The target, a bacterial four helix bundle protein: MNYKELDAWKESMELVQLVYEITQKFPSEEKFGLVSQLRRASVSVPSNIAEGCSRSSNKEYKRFVEIALGSILELETQLIIAAKLKLIHSEHPVFKKIENTIKIMHGLIRFLKKNS

The starting binder, a nanobody (VHH): EVQLVESGGGVVQPGRSLRLSCAASGFTFSDYYMHWVRQAPGKGLEWIGNIGTIGNTYYNPSLKSLVTISRDDSTNTLYLQMNSLRAEDTAIYYCARPPLPGLVVTGPDGLGSWGKGTLVTVSS

Modelled complex:
């Protein structure tokens, strides 16, 4: 199966691009703080989805999608922190993008659980 | 078991509009991209388009101005609205589901579950 055909991967790749655009506008003092943490968490999401596709069992694949879910929740928390620090607007479209990506990942997890 | 049942086909005059329905059961409908595909007499399968889990749509470029795909997750129903129908739109229309949730396919290959189809005849 080609992981590039999964909406979870496609949406999370777009999320990475959006996070890089957002953090490009952060003050320079955040370069090694929130910028670094946000970018790392965002890249981890599609990376784990792709790695899961290399596994021979649905149980292993589910485990990697769950790791990706953990990463996107970490990313969401860090963006909420950034919003509270007024580094981004609390209603930034990135929050809806995260919500939609999480929904897609849960659909994949449900399928992999049923077919483990 | 996965079941997809198309309805709304029939004989229509050229230039008219028609809405097809596909009733889905046996799976979590809201988790899947859903597709429409058609087959005109004597021809191969022609992919019409799909609709994703967040309402995102993608269409065959040759049909984009003529069709609209929508879904109602509360009734597990997929819709195809067709406008300005022509004789060449005469075909059996199928709804289809990919084998995996969130699988993005832009053609008839790789679709795992299919309905039996509903016939649309555009005739003067």
């Amino acid at each position: 199966m080609n992981y590039k055909e999964l909406d979870a991967w496609k949406e999370s790749m777009e999320l990475v691009q959006l996070v890089y655009e957002i953090t490009q506008k952060f003050p320079s003092e955040e370069k090694f703080g929130l910028v670094s943490q946000l970018r790392r968490a965002s890249v981890s999401v599609p990376s784990n989805i792709a790695e899961g596709c290399s596994r021979s069992s649905n149980k292993e694949y589910k485990r990697f999608v769950e790791i990706a879910l953990g990463s996107i929740l970490e990313l969401e928390t860090q963006l909420i922190i950034a919003a509270k620090l007024k580094l981004i607007h609390s209603e930034h479209p990135v929050f809806k993008k995260i919500e939609n990506t999480i929904k897609i990942m849960h659909g994949l997890i449900r399928f992999l659980k049923k077919n483990s | 078991e996965v079941q997809l049942v198309e309805s709304g086909g029939g004989v229509v005059q050229p230039g008219r509009s028609l809405r097809l329905s596909c009733a889905a059961s046996g799976f979590t409908f809201s988790d899947y991209y859903m597709h429409w595909v058609r087959q005109a007499p004597g021809k191969g399968l022609e992919w019409i388009g799909n609709i994703g889990t967040i309402g995102n749509t993608y269409y065959n470029p040759s049909l984009k101005s003529l069709v609209t795909i929508s879904r109602d997750d509360s009734t597990n129903t997929l819709y195809l609205q067709m406008n300005s129908l022509r004789a060449e739109d005469t075909a059996i229309y199928y709804c289809a589901r990919p084998p995996l949730p969130g699988l993005v396919v832009t053609g008839p290959d790789g679709l795992g579950s299919w309905g039996k189809g509903t016939l649309v005849t555009v005739s003067s």

Residues are numbered sequentially along each chain, not by an antibody scheme. The site joins the target's N-terminal segment to its C-terminal helix. In the binder's CDR3, Gly102 and Val104 form backbone-to-backbone hydrogen bonds with target Asp7 and Glu5, while Leu100 and Pro101 rest against target Phe111. In CDR1, Asp31 forms a salt bridge with target Arg110, and Tyr33 hydrogen bonds to target Asp7. Ile54 of CDR2 meets target Asn100.

All structures and binding changes come from a model's assessment of each variant, not from measurement.

## Trial 1: L100M

What happens when L100M puts a flexible methionine into CDR3?

Prediction: A gain, and this design becomes the template, the base for further substitutions. Met100 keeps leucine's contacts with target Met1 and Phe111 and adds Leu6, probably because its unbranched chain reaches farther into this hydrophobic patch. Binder Thr53 also gains a backbone hydrogen bond to target Lys103.

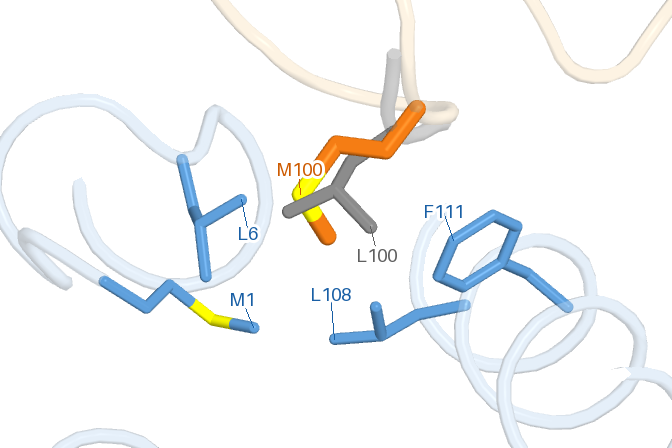
L100M is shown with the old side chain gray, the new one orange, and target Met1, Leu6, Leu108 and Phe111 blue. Here and below, any dashes link polar atoms that lie close in one sampled model; the text follows the consensus of the predictions, so the two can differ.

## Trial 2: T53F

How does CDR2 respond to the aromatic ring of T53F?

Prediction: A large loss. Thr53 makes the backbone hydrogen bond to target Lys103, and with phenylalanine the binder cannot be placed reliably. The ring may be too bulky here.

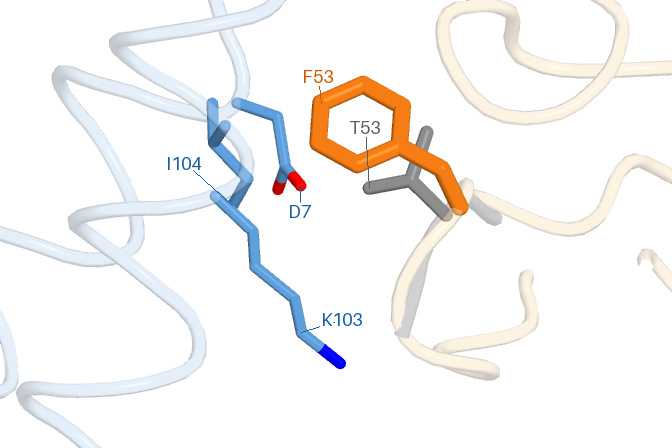
T53F is shown with target Asp7, Lys103 and Ile104.

## Trial 3: M100I

Does branching at position 100, through M100I, matter?

Prediction: Little change, so Met100 stays. Isoleucine touches target Met1 and Phe111 but misses Leu6. A hydrogen bond regained between binder Tyr33 and target Asp7 may compensate.

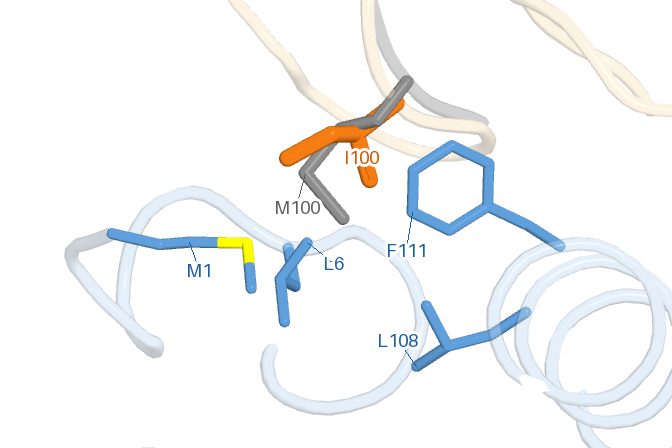
M100I appears beside target Met1, Leu6, Leu108 and Phe111.

## Trial 4: Y32D

What follows when Y32D trades a CDR1 ring for an acid?

Prediction: A large loss. Tyr32 only grazes target Phe111, yet the aspartate variant has no dependable modelled position. Perhaps the ring supports the binding loops, or a charge is costly beside the hydrophobic patch.

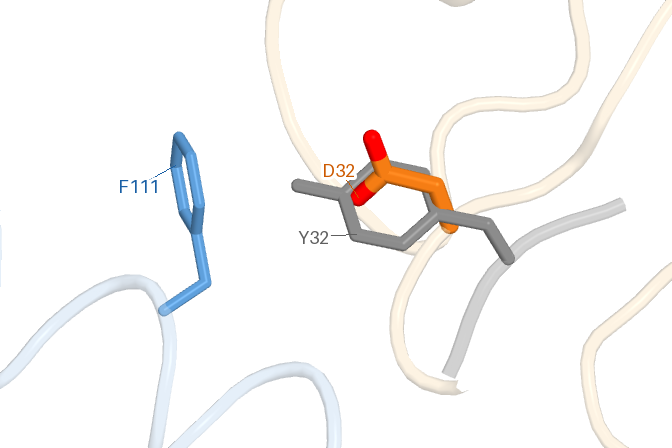
Y32D is shown with target Phe111.

## Trial 5: D31E

D31E keeps a CDR1 charge and lengthens its side chain: with what effect?

Prediction: A loss. Both acids contact target Gly107 and pair with Arg110. However, binder Thr53 loses its bond to target Lys103, and binder Pro101 leaves target Gly107. The longer salt bridge may displace the neighbouring loops.

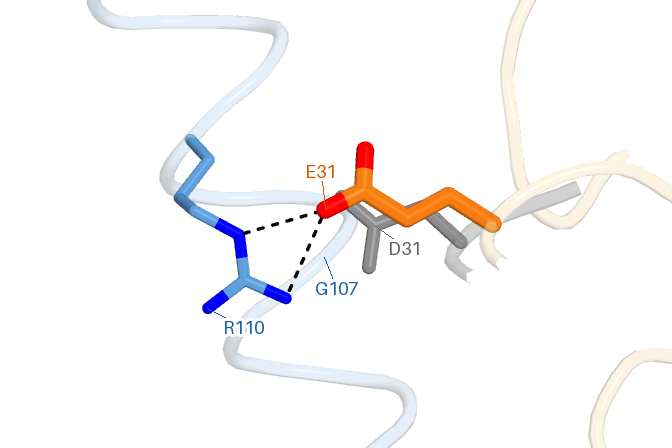
D31E appears beside target Gly107 and Arg110.

## Trial 6: Y33K

What comes of Y33K, which sets a positive charge in CDR1?

Prediction: Binding is expected to diminish. Lysine forms a salt bridge with target Asp7, replacing the tyrosine's packing, and binder Val104 loses its contact with that aspartate. The charge pair seems worth less than the ring's fit.

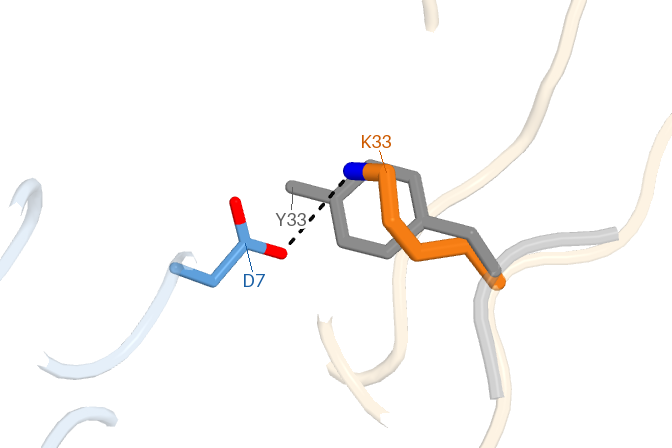
Y33K is shown with target Asp7.

## Trial 7: V104K

And what of a lysine in CDR3, through V104K?

Prediction: A large loss. Val104 bonds to the backbone of target Glu5 and lies against Glu5, Asp7 and Lys10, whereas the variant finds no convincing arrangement. Repulsion from target Lys10 is a plausible cause.

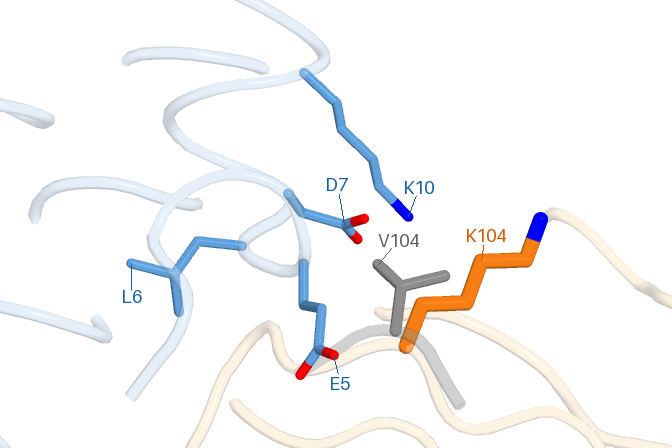
V104K appears among target Glu5, Leu6, Asp7 and Lys10.

## Trial 8: G102H

What does G102H do by giving this CDR3 position a side chain?

Prediction: Binding is predicted to fall sharply. Gly102 shares a backbone hydrogen bond with target Asp7, and with histidine the binder's placement becomes uncertain. So close an approach probably leaves no room for a ring.

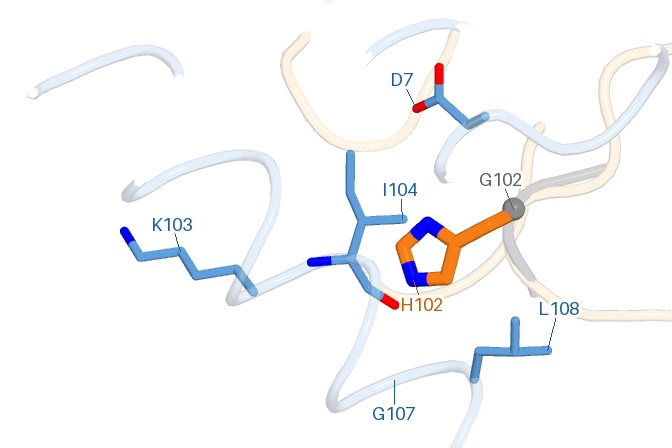
G102H is shown with target Asp7, Lys103, Ile104, Gly107 and Leu108.

## Trial 9: I54V

How does I54V, which trims a carbon from CDR2, fare?

Prediction: About the same, and the template stands. Valine keeps the contact with target Asn100, and binder Tyr33 gains a hydrogen bond to target Asp7. Isoleucine's extra carbon apparently adds little.

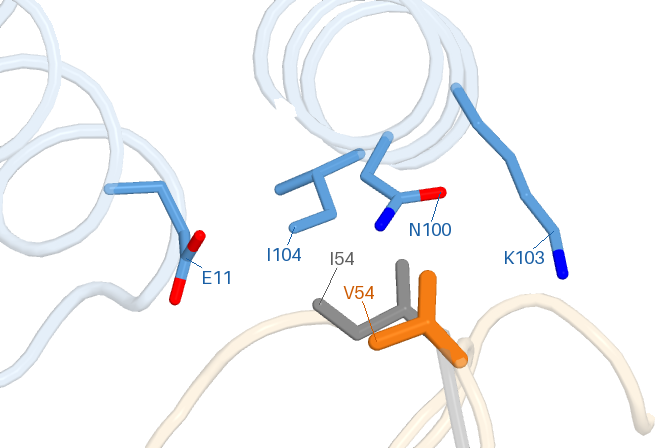
I54V appears beside target Glu11, Asn100, Lys103 and Ile104.

## Trial 10: S30Y

Does the added bulk of S30Y in CDR1 make a difference?

Prediction: Essentially none, so Ser30 stays. Serine brushes target Lys103, and tyrosine merely brushes target Arg110, suggesting a position on the rim of the interface.

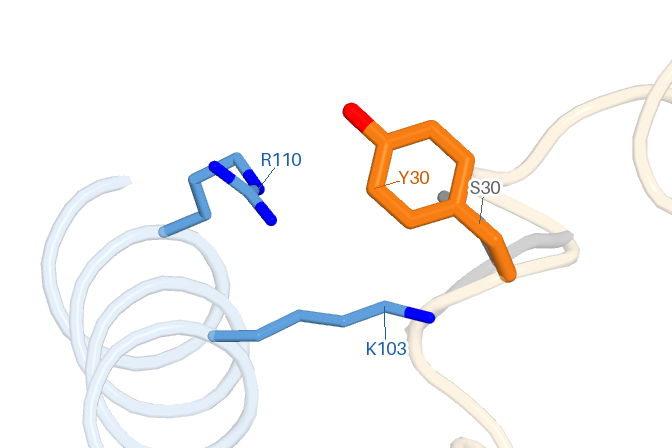
S30Y is shown with target Lys103 and Arg110.

## Trial 11: G102Q

What if position 102 takes a flexible side chain, as in G102Q?

Prediction: A large loss. The glycine's backbone pairing with target Asp7 again gives way to an unreliable complex. Two different side chains failing suggests that the loop needs glycine's small size or backbone freedom.

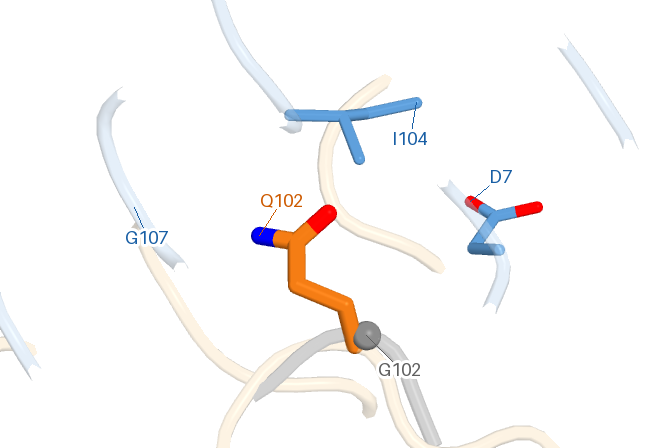
G102Q appears beside target Asp7, Ile104 and Gly107.

## Trial 12: I54L

What happens when I54L moves the side chain's branch one carbon outward?

Prediction: A gain, and Leu54 joins Met100 in the template. Leucine retains target Asn100 and adds target Ile104. With size unchanged, its shape probably lets it reach this hydrophobic partner.

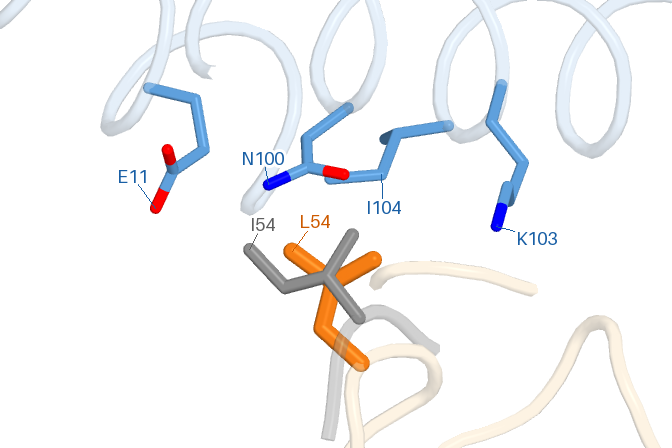
I54L is shown with target Glu11, Asn100, Lys103 and Ile104.

## Trial 13: T53F

How does T53F behave with Leu54 as its neighbour?

Prediction: A loss. In this template Thr53 only skims target Asp7 and Ile104. Phenylalanine presses against target Lys103 and Ile104, but binder Pro101 loses target Gly107. The ring may make its own contacts at the expense of CDR3's seating.

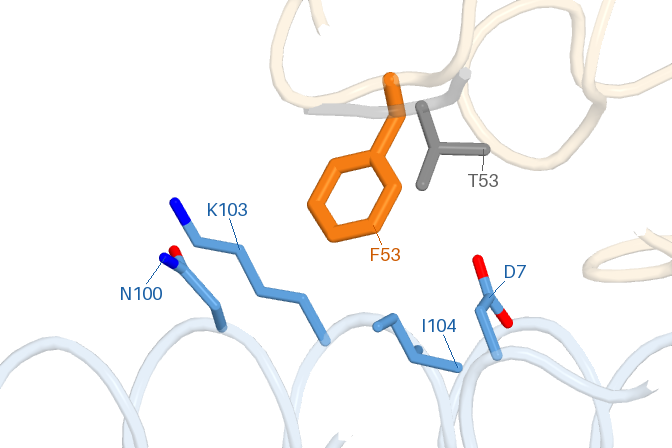
T53F appears among target Asp7, Asn100, Lys103 and Ile104.

## Trial 14: V104Q

What does the neutral amide of V104Q bring to CDR3?

Prediction: No clear change, so Val104 stays. Glutamine preserves the backbone bond to target Glu5 and exchanges valine's packing for a hydrogen bond to target Lys10. This suggests that lysine's difficulty here is more charge than length.

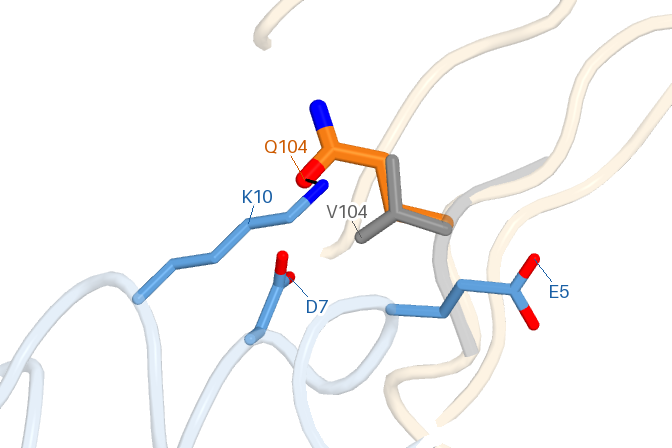
V104Q is shown with target Glu5, Asp7 and Lys10.

## Trial 15: P99L

What results from replacing a CDR3 proline, through P99L?

Prediction: Binding is expected to diminish. Both residues make only glancing contact with target Phe111, so contacts do not explain it. Proline may help set the loop's shape.

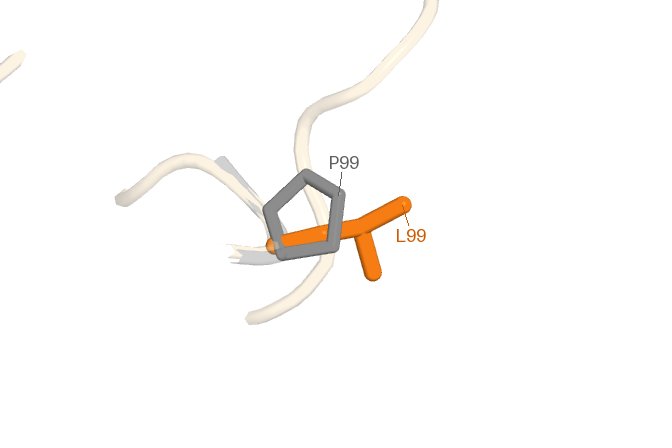
P99L is shown with no target residue close enough to draw.

## Trial 16: P98G

And what of the adjacent proline, changed by P98G?

Prediction: The substitution is predicted to boost binding, and Gly98 enters the template. Neither residue steadily touches the target. Elsewhere, binder Tyr33 gains a hydrogen bond to target Asp7 and binder Leu54 reaches target Glu11, while binder Val104 stops leaning on Asp7. Glycine's flexibility may let the loops settle differently.

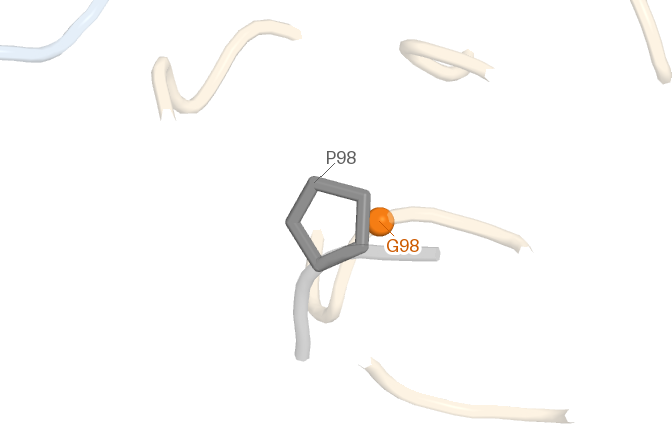
P98G is shown with no target residue near enough to include.

## Trial 17: L103V

What is the effect of L103V, a shorter hydrophobic residue in CDR3?

Prediction: A large loss. Leu103 nestles against target Met1, Glu5 and Leu6, whereas valine scarcely reaches the last two. It seems too short to cover this segment.

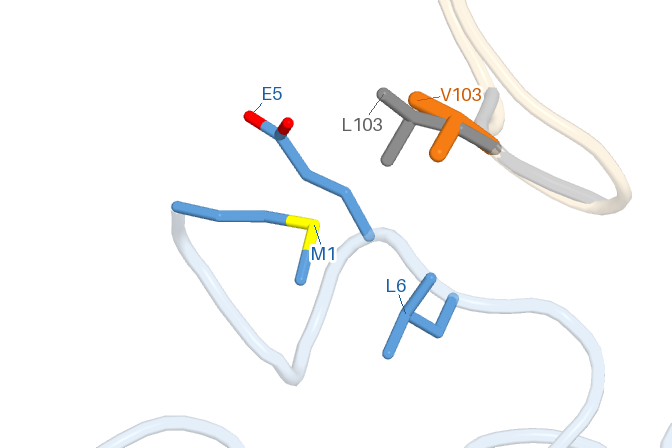
L103V appears beside target Met1, Glu5 and Leu6.

## Trial 18: L54T

How does CDR2 take the small polar residue of L54T?

Prediction: Modelled binding drops steeply. Leucine spans target Glu11, Asn100 and Ile104, while threonine keeps only a faint touch on Ile104. Like valine and isoleucine, it branches near the backbone and appears to lack leucine's reach.

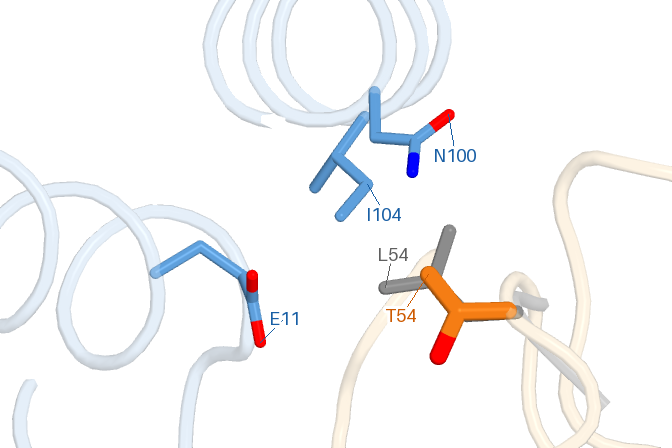
L54T is shown with target Glu11, Asn100 and Ile104.

## What the target wants

The best design, L100M+I54L+P98G: EVQLVESGGGVVQPGRSLRLSCAASGFTFSDYYMHWVRQAPGKGLEWIGNIGTLGNTYYNPSLKSLVTISRDDSTNTLYLQMNSLRAEDTAIYYCARGPMPGLVVTGPDGLGSWGKGTLVTVSS

It shows a large predicted gain over the start, with a moderately confident modelled interface.

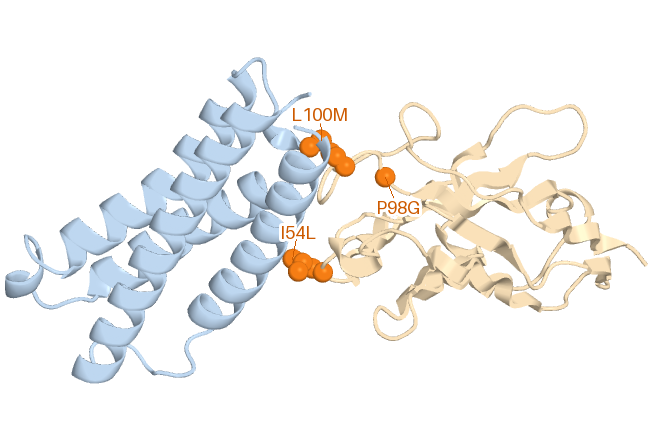
The final complex has the target pale blue, the binder pale orange, and the side chains that differ from the start as orange spheres.

The predictions favor a hydrophobic CDR3 surface: methionine at 100, or about equally isoleucine, against target Met1 and Phe111; Pro101, never varied, against target Gly107, Leu108 and Phe111; and Leu103 across target Met1, Glu5 and Leu6. The backbone bonds to target Asp7 and Glu5 are best served by glycine at binder position 102 and an uncharged valine or glutamine at 104.

Around this core, they favor binder Leu54 reaching target Glu11, Asn100 and Ile104, the short acid Asp31 at target Arg110, and the Tyr33 ring at target Asp7. They also prefer binder Tyr32, Gly98 and Pro99, despite little or no direct contact. In the binder, they argue against a bulky ring at 53, lysine at 33 or 104, side chains at 102, and shortening the leucines at 54 and 103.